The target, an archaeal KEOPS complex subunit: MPEYSAEIRIFFSSEEEAEIALKAVSLELGQEFERNSKSSAGVEGSSVLLKVVAENATALKASVNSYLKLIGLTYDILGGNSYG

The starting antibody Fv: VH: QVQLVESGGGVVQPGRSLRLSCAASGFTFRHYGMHWVRQTPDRGLEWVAIIWFDGSNKFYADSVKGRFTISRDNYKNTLYLQMNSLRAEDTAVYFCARDLTRIVNDYDMGYWGQGTLVTVSS VL: DIQMTQSPSTLSASVGDRVTITCRASQSISDFFAWYQQKPGKAPKLLIYKASSLQTGVPSRFSGSGSGTEFTLTISGLQPDDFVTYYCLQNWGPPTFGQGTKVEIK

Predicted starting complex, target first:
Amino acid sequence: MPEYSAEIRIFFSSEEEAEIALKAVSLELGQEFERNSKSSAGVEGSSVLLKVVAENATALKASVNSYLKLIGLTYDILGGNSYG
Amino acid sequence: QVQLVESGGGVVQPGRSLRLSCAASGFTFRHYGMHWVRQTPDRGLEWVAIIWFDGSNKFYADSVKGRFTISRDNYKNTLYLQMNSLRAEDTAVYFCARDLTRIVNDYDMGYWGQGTLVTVSS
Amino acid sequence: DIQMTQSPSTLSASVGDRVTITCRASQSISDFFAWYQQKPGKAPKLLIYKASSLQTGVPSRFSGSGSGTEFTLTISGLQPDDFVTYYCLQNWGPPTFGQGTKVEIK
Repeated sequence: MPEYSAEIRIFFSSEEEAEIALKAVSLELGQEFERNSKSSAGVEGSSVLLKVVAENATALKASVNSYLKLIGLTYDILGGNSYG
Repeated sequence: QVQLVESGGGVVQPGRSLRLSCAASGFTFRHYGMHWVRQTPDRGLEWVAIIWFDGSNKFYADSVKGRFTISRDNYKNTLYLQMNSLRAEDTAVYFCARDLTRIVNDYDMGYWGQGTLVTVSS
Repeated sequence: DIQMTQSPSTLSASVGDRVTITCRASQSISDFFAWYQQKPGKAPKLLIYKASSLQTGVPSRFSGSGSGTEFTLTISGLQPDDFVTYYCLQNWGPPTFGQGTKVEIK
């Protein structure tokens, strides 16, 4: 069977911010078997690395878009914090 | 150095309970997913359970669902396995293992303890 | 459950030989696949992850290949310490191990 995959790296200002983002996406990661896909994510330095493997391009796009939406919401929340 | 030390094994009768512990050192415990894996001479290696780095998700092999509970204390750097309603087929050496990386849902078990023996017999 | 079938169950060889161990998955698992080594009385040790990536500290005589449903571990130039048991594992789904391959001295 053909497989479709993506790897995405998202940069944050700190490892702590990357960890918050990882926790946000982990709610979605536990459901891959119901979608015929496999996703994994991790923190490397101050970045989140996301990998998605799917049966077809439509499933890949849907999964990636869902994860990027969660990352974007987290990033907006973190970017709304100002600091000294 | 990554170190994992299991304890709590012993001989128990069927139907009883036992709690295993795994003391972790040499790494930041709260960053990594942790597993229990068991081994018998006749059935080989069998993955038992995983708990995610923050305890948010737990998954179990079908053979232990409803009887075993994996948990962790990220303050004490300790992993636990509560084993209830034990059966003869649960007799095994139990290993704790750490994920290779901080990547969740990959489950590459990169570092292992030396195991603790659980014997369930009448 | 994704089943992993290893072959052979036992392999006889001599020091210096090149050997291969094969593992077949009951469904496609991409590269979510690893090889473990286990010496008697010791815990399993990760050799290869993601089908072909060599774990730190593992000698280069070990190599892995494959994707999808069929995977191989190759040991080029067997050493005395290599006459032990090897297990494959899939981690696409809930992890499952193969039944093991014992490598014995001929």

The site combined a target helix, bearing Glu15, Glu19, Leu22 and Lys23, with the following loop and neighbouring strands. Heavy-chain CDR-H3 lay along the target strand from Lys38 to Val43, CDR-H2 met the helix, and light-chain aromatics gathered around target Lys38 and Val53.

Numbering is sequential along each chain. Each step started from the best design so far, the template. Structures and outcomes alike came from computation, not from an assay.

For the first step, heavy-chain V104S with D106S, the predicted binding outlook was strongly negative. Val104 had paired its backbone with target Ala41, and Asp106 had hydrogen-bonded to target Ser40. The variant could not be placed reliably on the target. Serine favors an extended backbone less than valine does, which may have mattered, but neither change was tested alone.

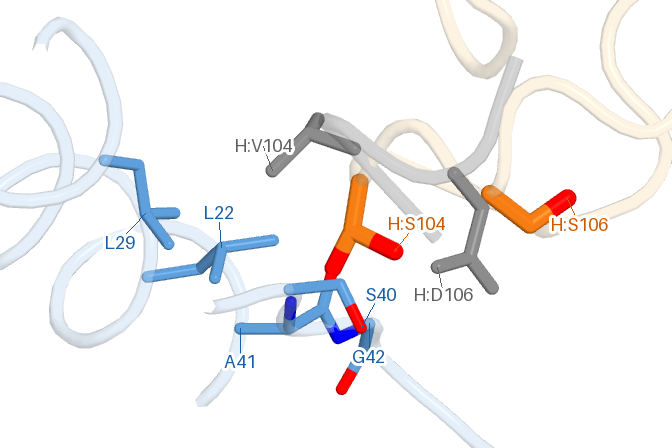
Heavy-chain V104S and D106S near target Ser40 and Ala41, with old side chains gray, new ones orange and target residues blue. Throughout, dashed lines are the polar contacts of just the one model drawn; the text follows the consensus of the predictions, so the two can differ.

Next came heavy-chain R102Y with light-chain W92R, and the predicted outcome was a loss of affinity. Tyrosine gave up the arginine's salt bridges to target Glu15 and Glu19, hydrogen-bonding to target Arg9 and Glu44 instead. Light-chain Arg92 reached the backbone of target Arg35 but lost the tryptophan's packing against target Ser37, Lys38 and Val53. Either loss could have outweighed the new contacts.

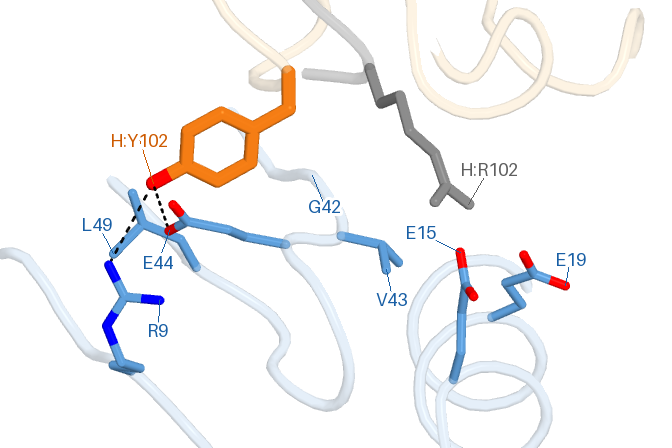
Heavy-chain R102Y with target Arg9, Glu15, Glu19 and Glu44.

The sequence containing heavy-chain V104F was predicted to bind about as tightly as the template. Phenylalanine kept the backbone bond to target Ala41 and added packing against target Leu22 and Gly42, while heavy-chain Asn105 lost its hydrogen bond to target Glu32. There seemed to be room for a ring, but no net benefit.

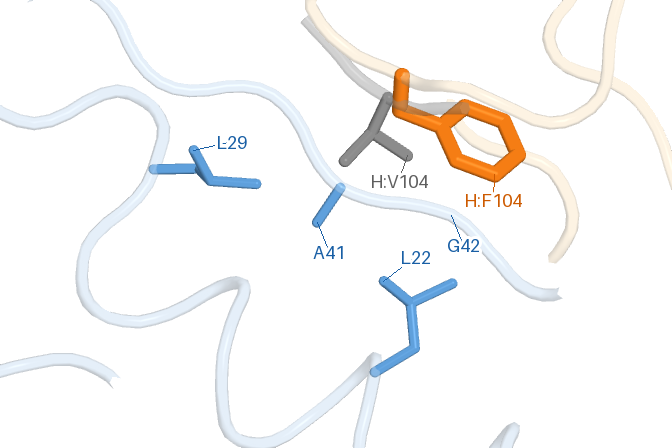
Heavy-chain V104F with target Leu22, Leu29, Ala41 and Gly42.

With heavy-chain I103V and N105G, the antibody was expected to bind much as before. Val103 still touched target Ser40 but no longer Ala41 or Gly42. Gly105 retained only the backbone hydrogen bond to target Lys38. New packing of heavy-chain Phe59 and Tyr107 against the target loop may have compensated.

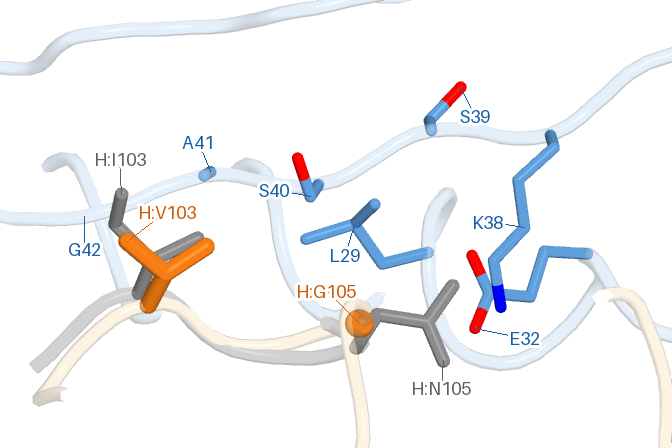
Heavy-chain I103V and N105G beside target Glu32 and Lys38 through Gly42.

Then there was light-chain S30R, which made little difference to predicted binding. The serine's hydrogen bond to target Glu3 gave way to arginine packing against target Val53. Despite the opposite charges, no salt bridge formed with that glutamate.

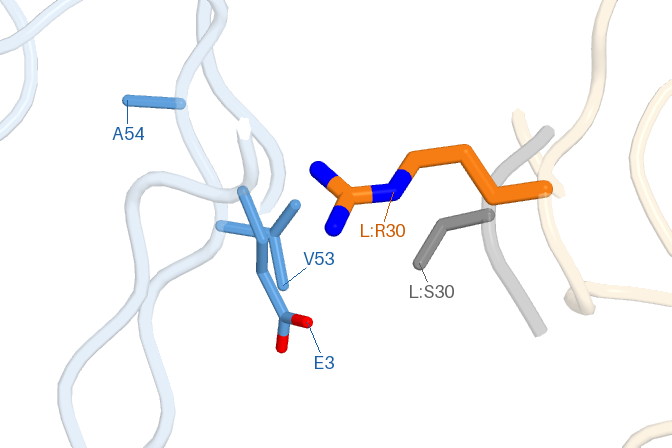
Light-chain S30R with target Glu3, Val53 and Ala54.

For light-chain I29V, F32W and S52T, the calculation returned essentially unaltered binding. Positions 29 and 52 had no persistent target contact before or after. Phe32 had rested against target Lys38 and Val53, whereas the larger tryptophan kept only the lysine. The starting Fv remained the template.

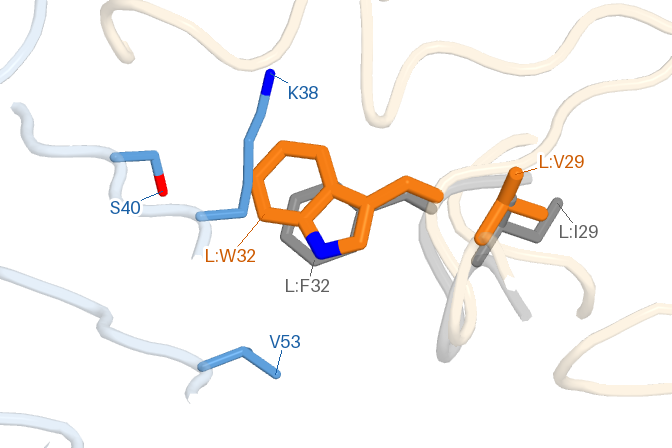
Light-chain F32W and I29V with target Lys38, Ser40 and Val53.

Heavy-chain D106E with light-chain W92T and G93D had a negative computed outlook. The original residues had supplied a hydrogen bond to target Ser40, packing around target Lys38 and a glancing contact with target Phe33, respectively. No dependable arrangement emerged for the variant, so the missing tryptophan ring was only a suspect.

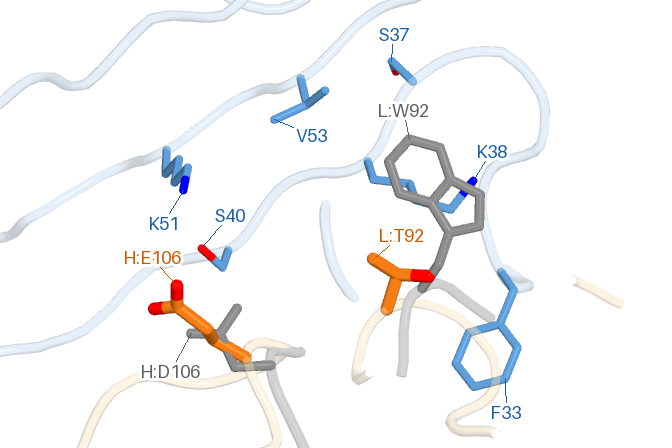
Light-chain W92T and heavy-chain D106E with target Ser37, Lys38, Ser40 and Val53.

For light-chain S28A, F32H and G93M, the prediction was reduced affinity. Positions 28 and 93 still only grazed the target. His32 kept contact with target Lys38 but not Val53, and light-chain Trp92 slipped off target Ser37. Tryptophan at 32 had lost the same valine contact without penalty, so that loss alone seemed an insufficient explanation.

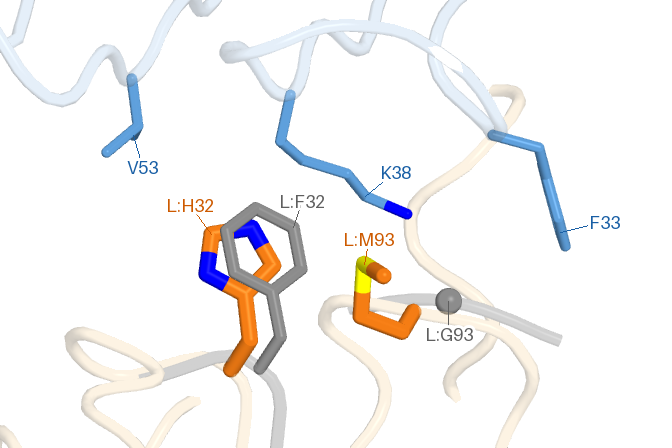
Light-chain F32H and G93M with target Phe33, Lys38 and Val53.

The sequence carrying only light-chain W92G bound more loosely in the prediction. Tryptophan had covered target Ser37, Lys38 and Val53 and made a backbone hydrogen bond to the lysine, which glycine scarcely reached. This step isolated position 92 and suggested that its broad ring helped seat the light chain.

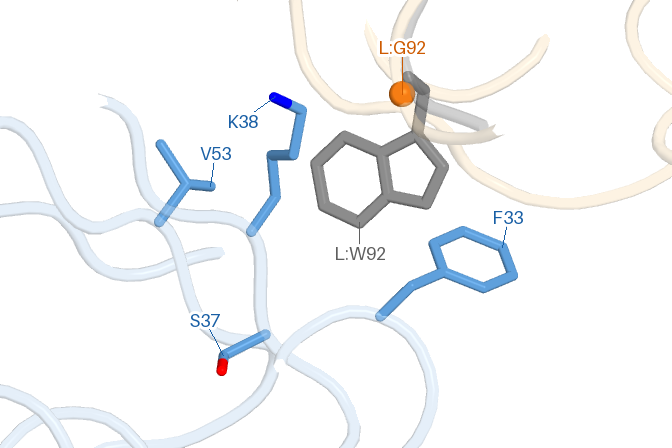
Light-chain W92G with target Ser37, Lys38 and Val53.

With heavy-chain H31K and V104I, the antibody was expected to bind more avidly. His31 had only brushed the target's acidic helix, whereas lysine formed a salt bridge with its Glu15. Ile104 preserved the backbone pairing with target Ala41 and, with one more carbon, reached target Leu22 and Leu29. Either the charge pairing or the hydrophobic fit could have been responsible, and both changes entered the template.

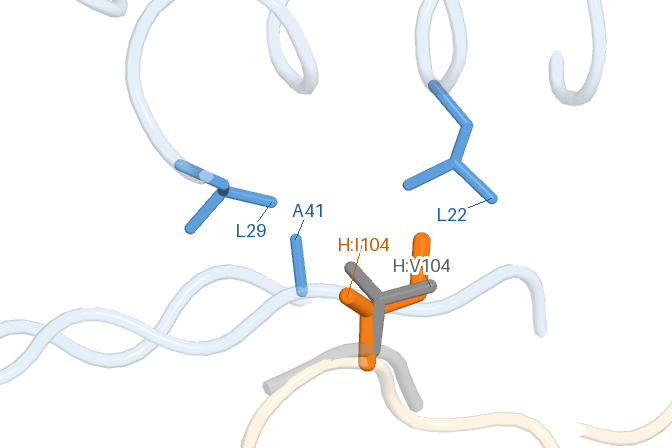
Heavy-chain V104I with target Leu22, Leu29 and Ala41.

Light-chain N91Q came next, and it helped predicted binding. Glutamine made the same backbone hydrogen bond to target Lys38 as asparagine had, while light-chain Phe32 lost its contact with target Val53. The contacts did not explain the gain. Gln91 was carried forward.

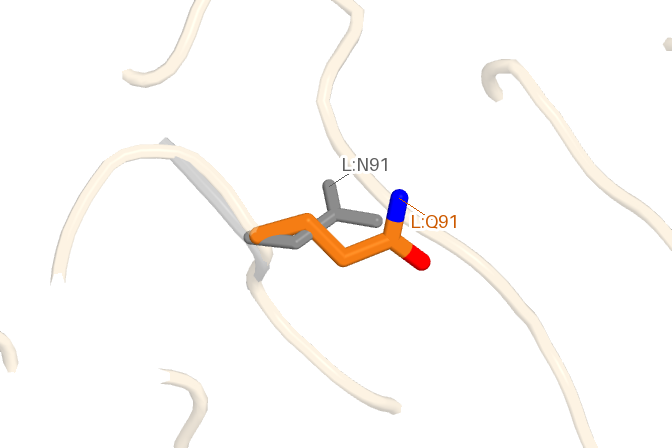
Light-chain N91Q, with no target residue near enough to draw.

For light-chain S30R, repeated on this template, the calculation gave impaired binding. Arginine now lay against target Glu3 without the serine's hydrogen bond. The template's salt bridge from light-chain Asp31 to target Lys51 also disappeared, as did heavy-chain Ile103's contact with target Gly42. A change tolerated earlier apparently had more to disturb in this background.

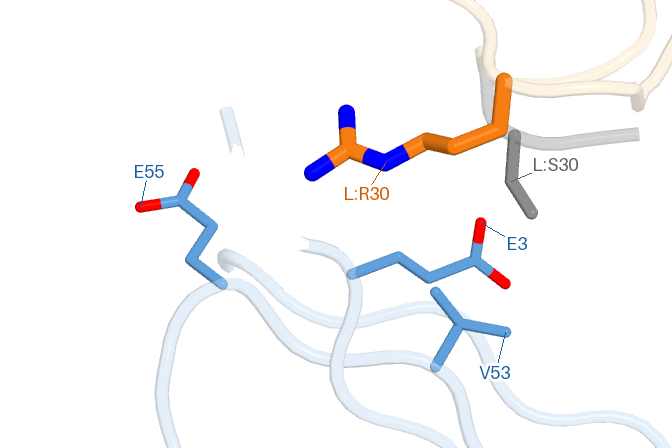
Light-chain S30R with target Glu3, Val53 and Glu55.

For light-chain S30M, the predicted outlook was negative. Methionine exchanged the hydrogen bond to target Glu3 for packing against target Val53. Even with a new salt bridge from heavy-chain Lys31 to target Glu19, the design fell behind, suggesting that this template preferred a small polar residue here.

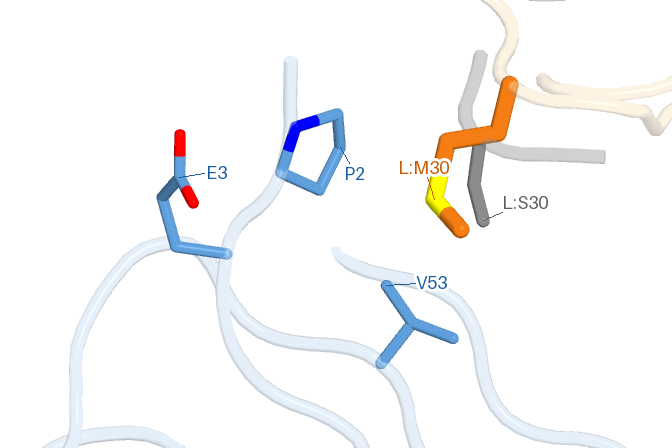
Light-chain S30M with target Pro2, Glu3 and Val53.

Heavy-chain I103Y brought a predicted loss of affinity. Tyrosine retained the isoleucine's contacts with target Ala41, Gly42 and Leu49 and added a hydrogen bond to target Glu44, so nothing local accounted for the result. The bridge from light-chain Asp31 to target Lys51 was lost, however, perhaps because the bulkier ring shifted the fit.

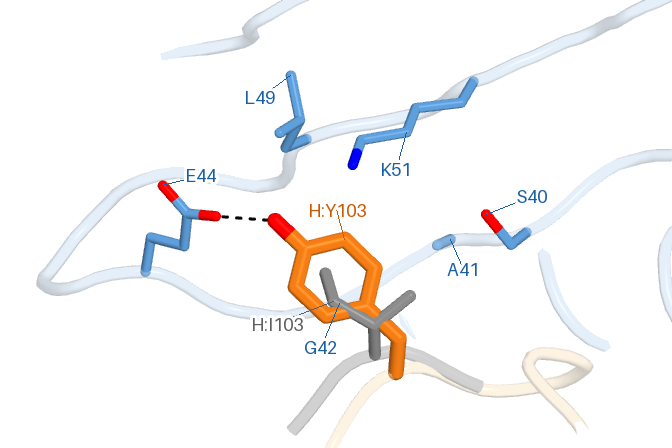
Heavy-chain I103Y with target Gly42, Glu44, Leu49 and Lys51.

The sequence containing heavy-chain R30S, I103V and D106A was computed to bind more loosely. Position 30 lost a marginal contact with target Glu19, Val103 fell short of target Leu49, and Ala106 lacked the aspartate's hydrogen bond to target Ser40. Valine had been tolerated in an earlier combination, which cast some suspicion on D106A without isolating it.

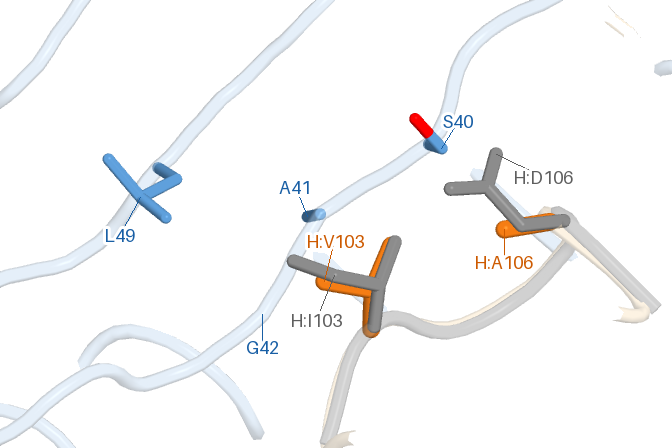
Heavy-chain I103V and D106A with target Ser40, Ala41, Gly42 and Leu49.

With heavy-chain N105I and light-chain G93W, the antibody was expected to bind far less avidly. Asn105 had hydrogen-bonded to target Lys38 and Ser39; isoleucine lost both bonds and leaned against target Leu29, while heavy-chain Ile104 came away from target Leu22. Light-chain Trp93, like the glycine, merely skimmed target Phe33. Since glycine at 105 had been tolerated, a branched side chain may have disturbed the loop's backbone contacts, though the tryptophan could not be cleared.

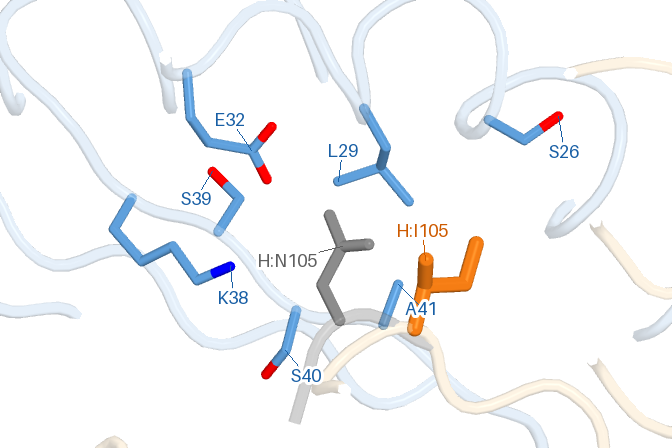
Heavy-chain N105I with target Leu29, Glu32, Lys38 and Ser39.

Then came heavy-chain N57K, T101R and D108E, which together helped predicted binding and were kept. Asn57 had hardly reached target Gly30, whereas lysine hydrogen-bonded to the backbone of target Leu29. Positions 101 and 108 made no lasting target contact in either form, though they may have influenced the loop's shape. Heavy-chain Lys31 added a salt bridge to target Glu19, and heavy-chain Arg102 paired its backbone with target Val43. These gains apparently outweighed some lost packing and the loss of heavy-chain Asp106's bond to target Ser40.

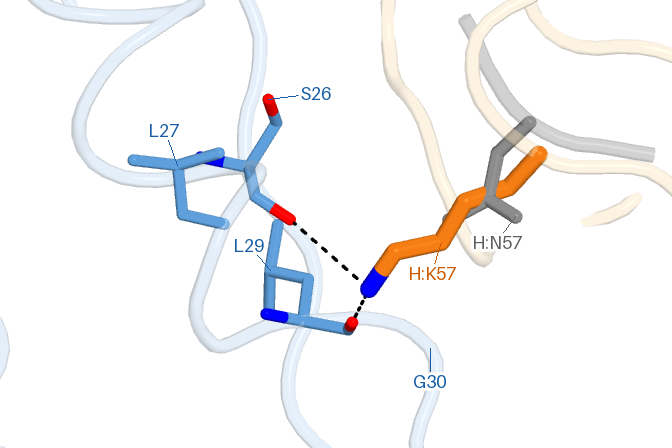
Heavy-chain N57K with target Ser26, Leu27, Leu29 and Gly30.

The best design thus carried heavy-chain H31K, N57K, T101R, V104I and D108E, plus light-chain N91Q. Its interface was modelled with confidence, and its predicted binding was far better than that of the starting Fv.

Its sequence: VH: QVQLVESGGGVVQPGRSLRLSCAASGFTFRKYGMHWVRQTPDRGLEWVAIIWFDGSKKFYADSVKGRFTISRDNYKNTLYLQMNSLRAEDTAVYFCARDLRRIINDYEMGYWGQGTLVTVSS VL: DIQMTQSPSTLSASVGDRVTITCRASQSISDFFAWYQQKPGKAPKLLIYKASSLQTGVPSRFSGSGSGTEFTLTISGLQPDDFVTYYCLQQWGPPTFGQGTKVEIK

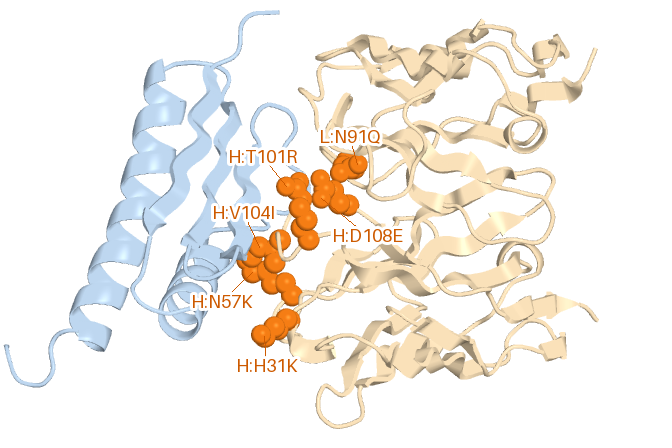
The final complex, with the target pale blue, the antibody pale orange and side chains that differ from the start as orange spheres.

Against this target, the predictions favored positive side chains at heavy-chain 31 and 102, facing target Glu15 and Glu19. They also favored a CDR-H3 backbone paired with the target strand, with heavy-chain Ile103 against it, Ile104 reaching the two target leucines and Asn105 hydrogen-bonding alongside. Heavy-chain Lys57, Arg101 and Glu108 earned their places only as a group. Heavy-chain Trp52, against target Ser26 and Leu29, and Asp54, bridging to target Lys23, persisted but were never varied.

On the light chain, the predictions favored tryptophan at 92 over target Lys38 and Val53, glutamine at 91, and a small hydrogen-bonding serine at 30, with neighbouring Asp31 paired to target Lys51. They argued against removing the light-chain Trp92 ring and, in the improved template, against long side chains at light-chain 30 or tyrosine at heavy-chain 103. More tentatively, since these came only in combinations, they disfavored replacing heavy-chain Arg102 or Asp106, or putting serine at heavy-chain 104 or isoleucine at 105.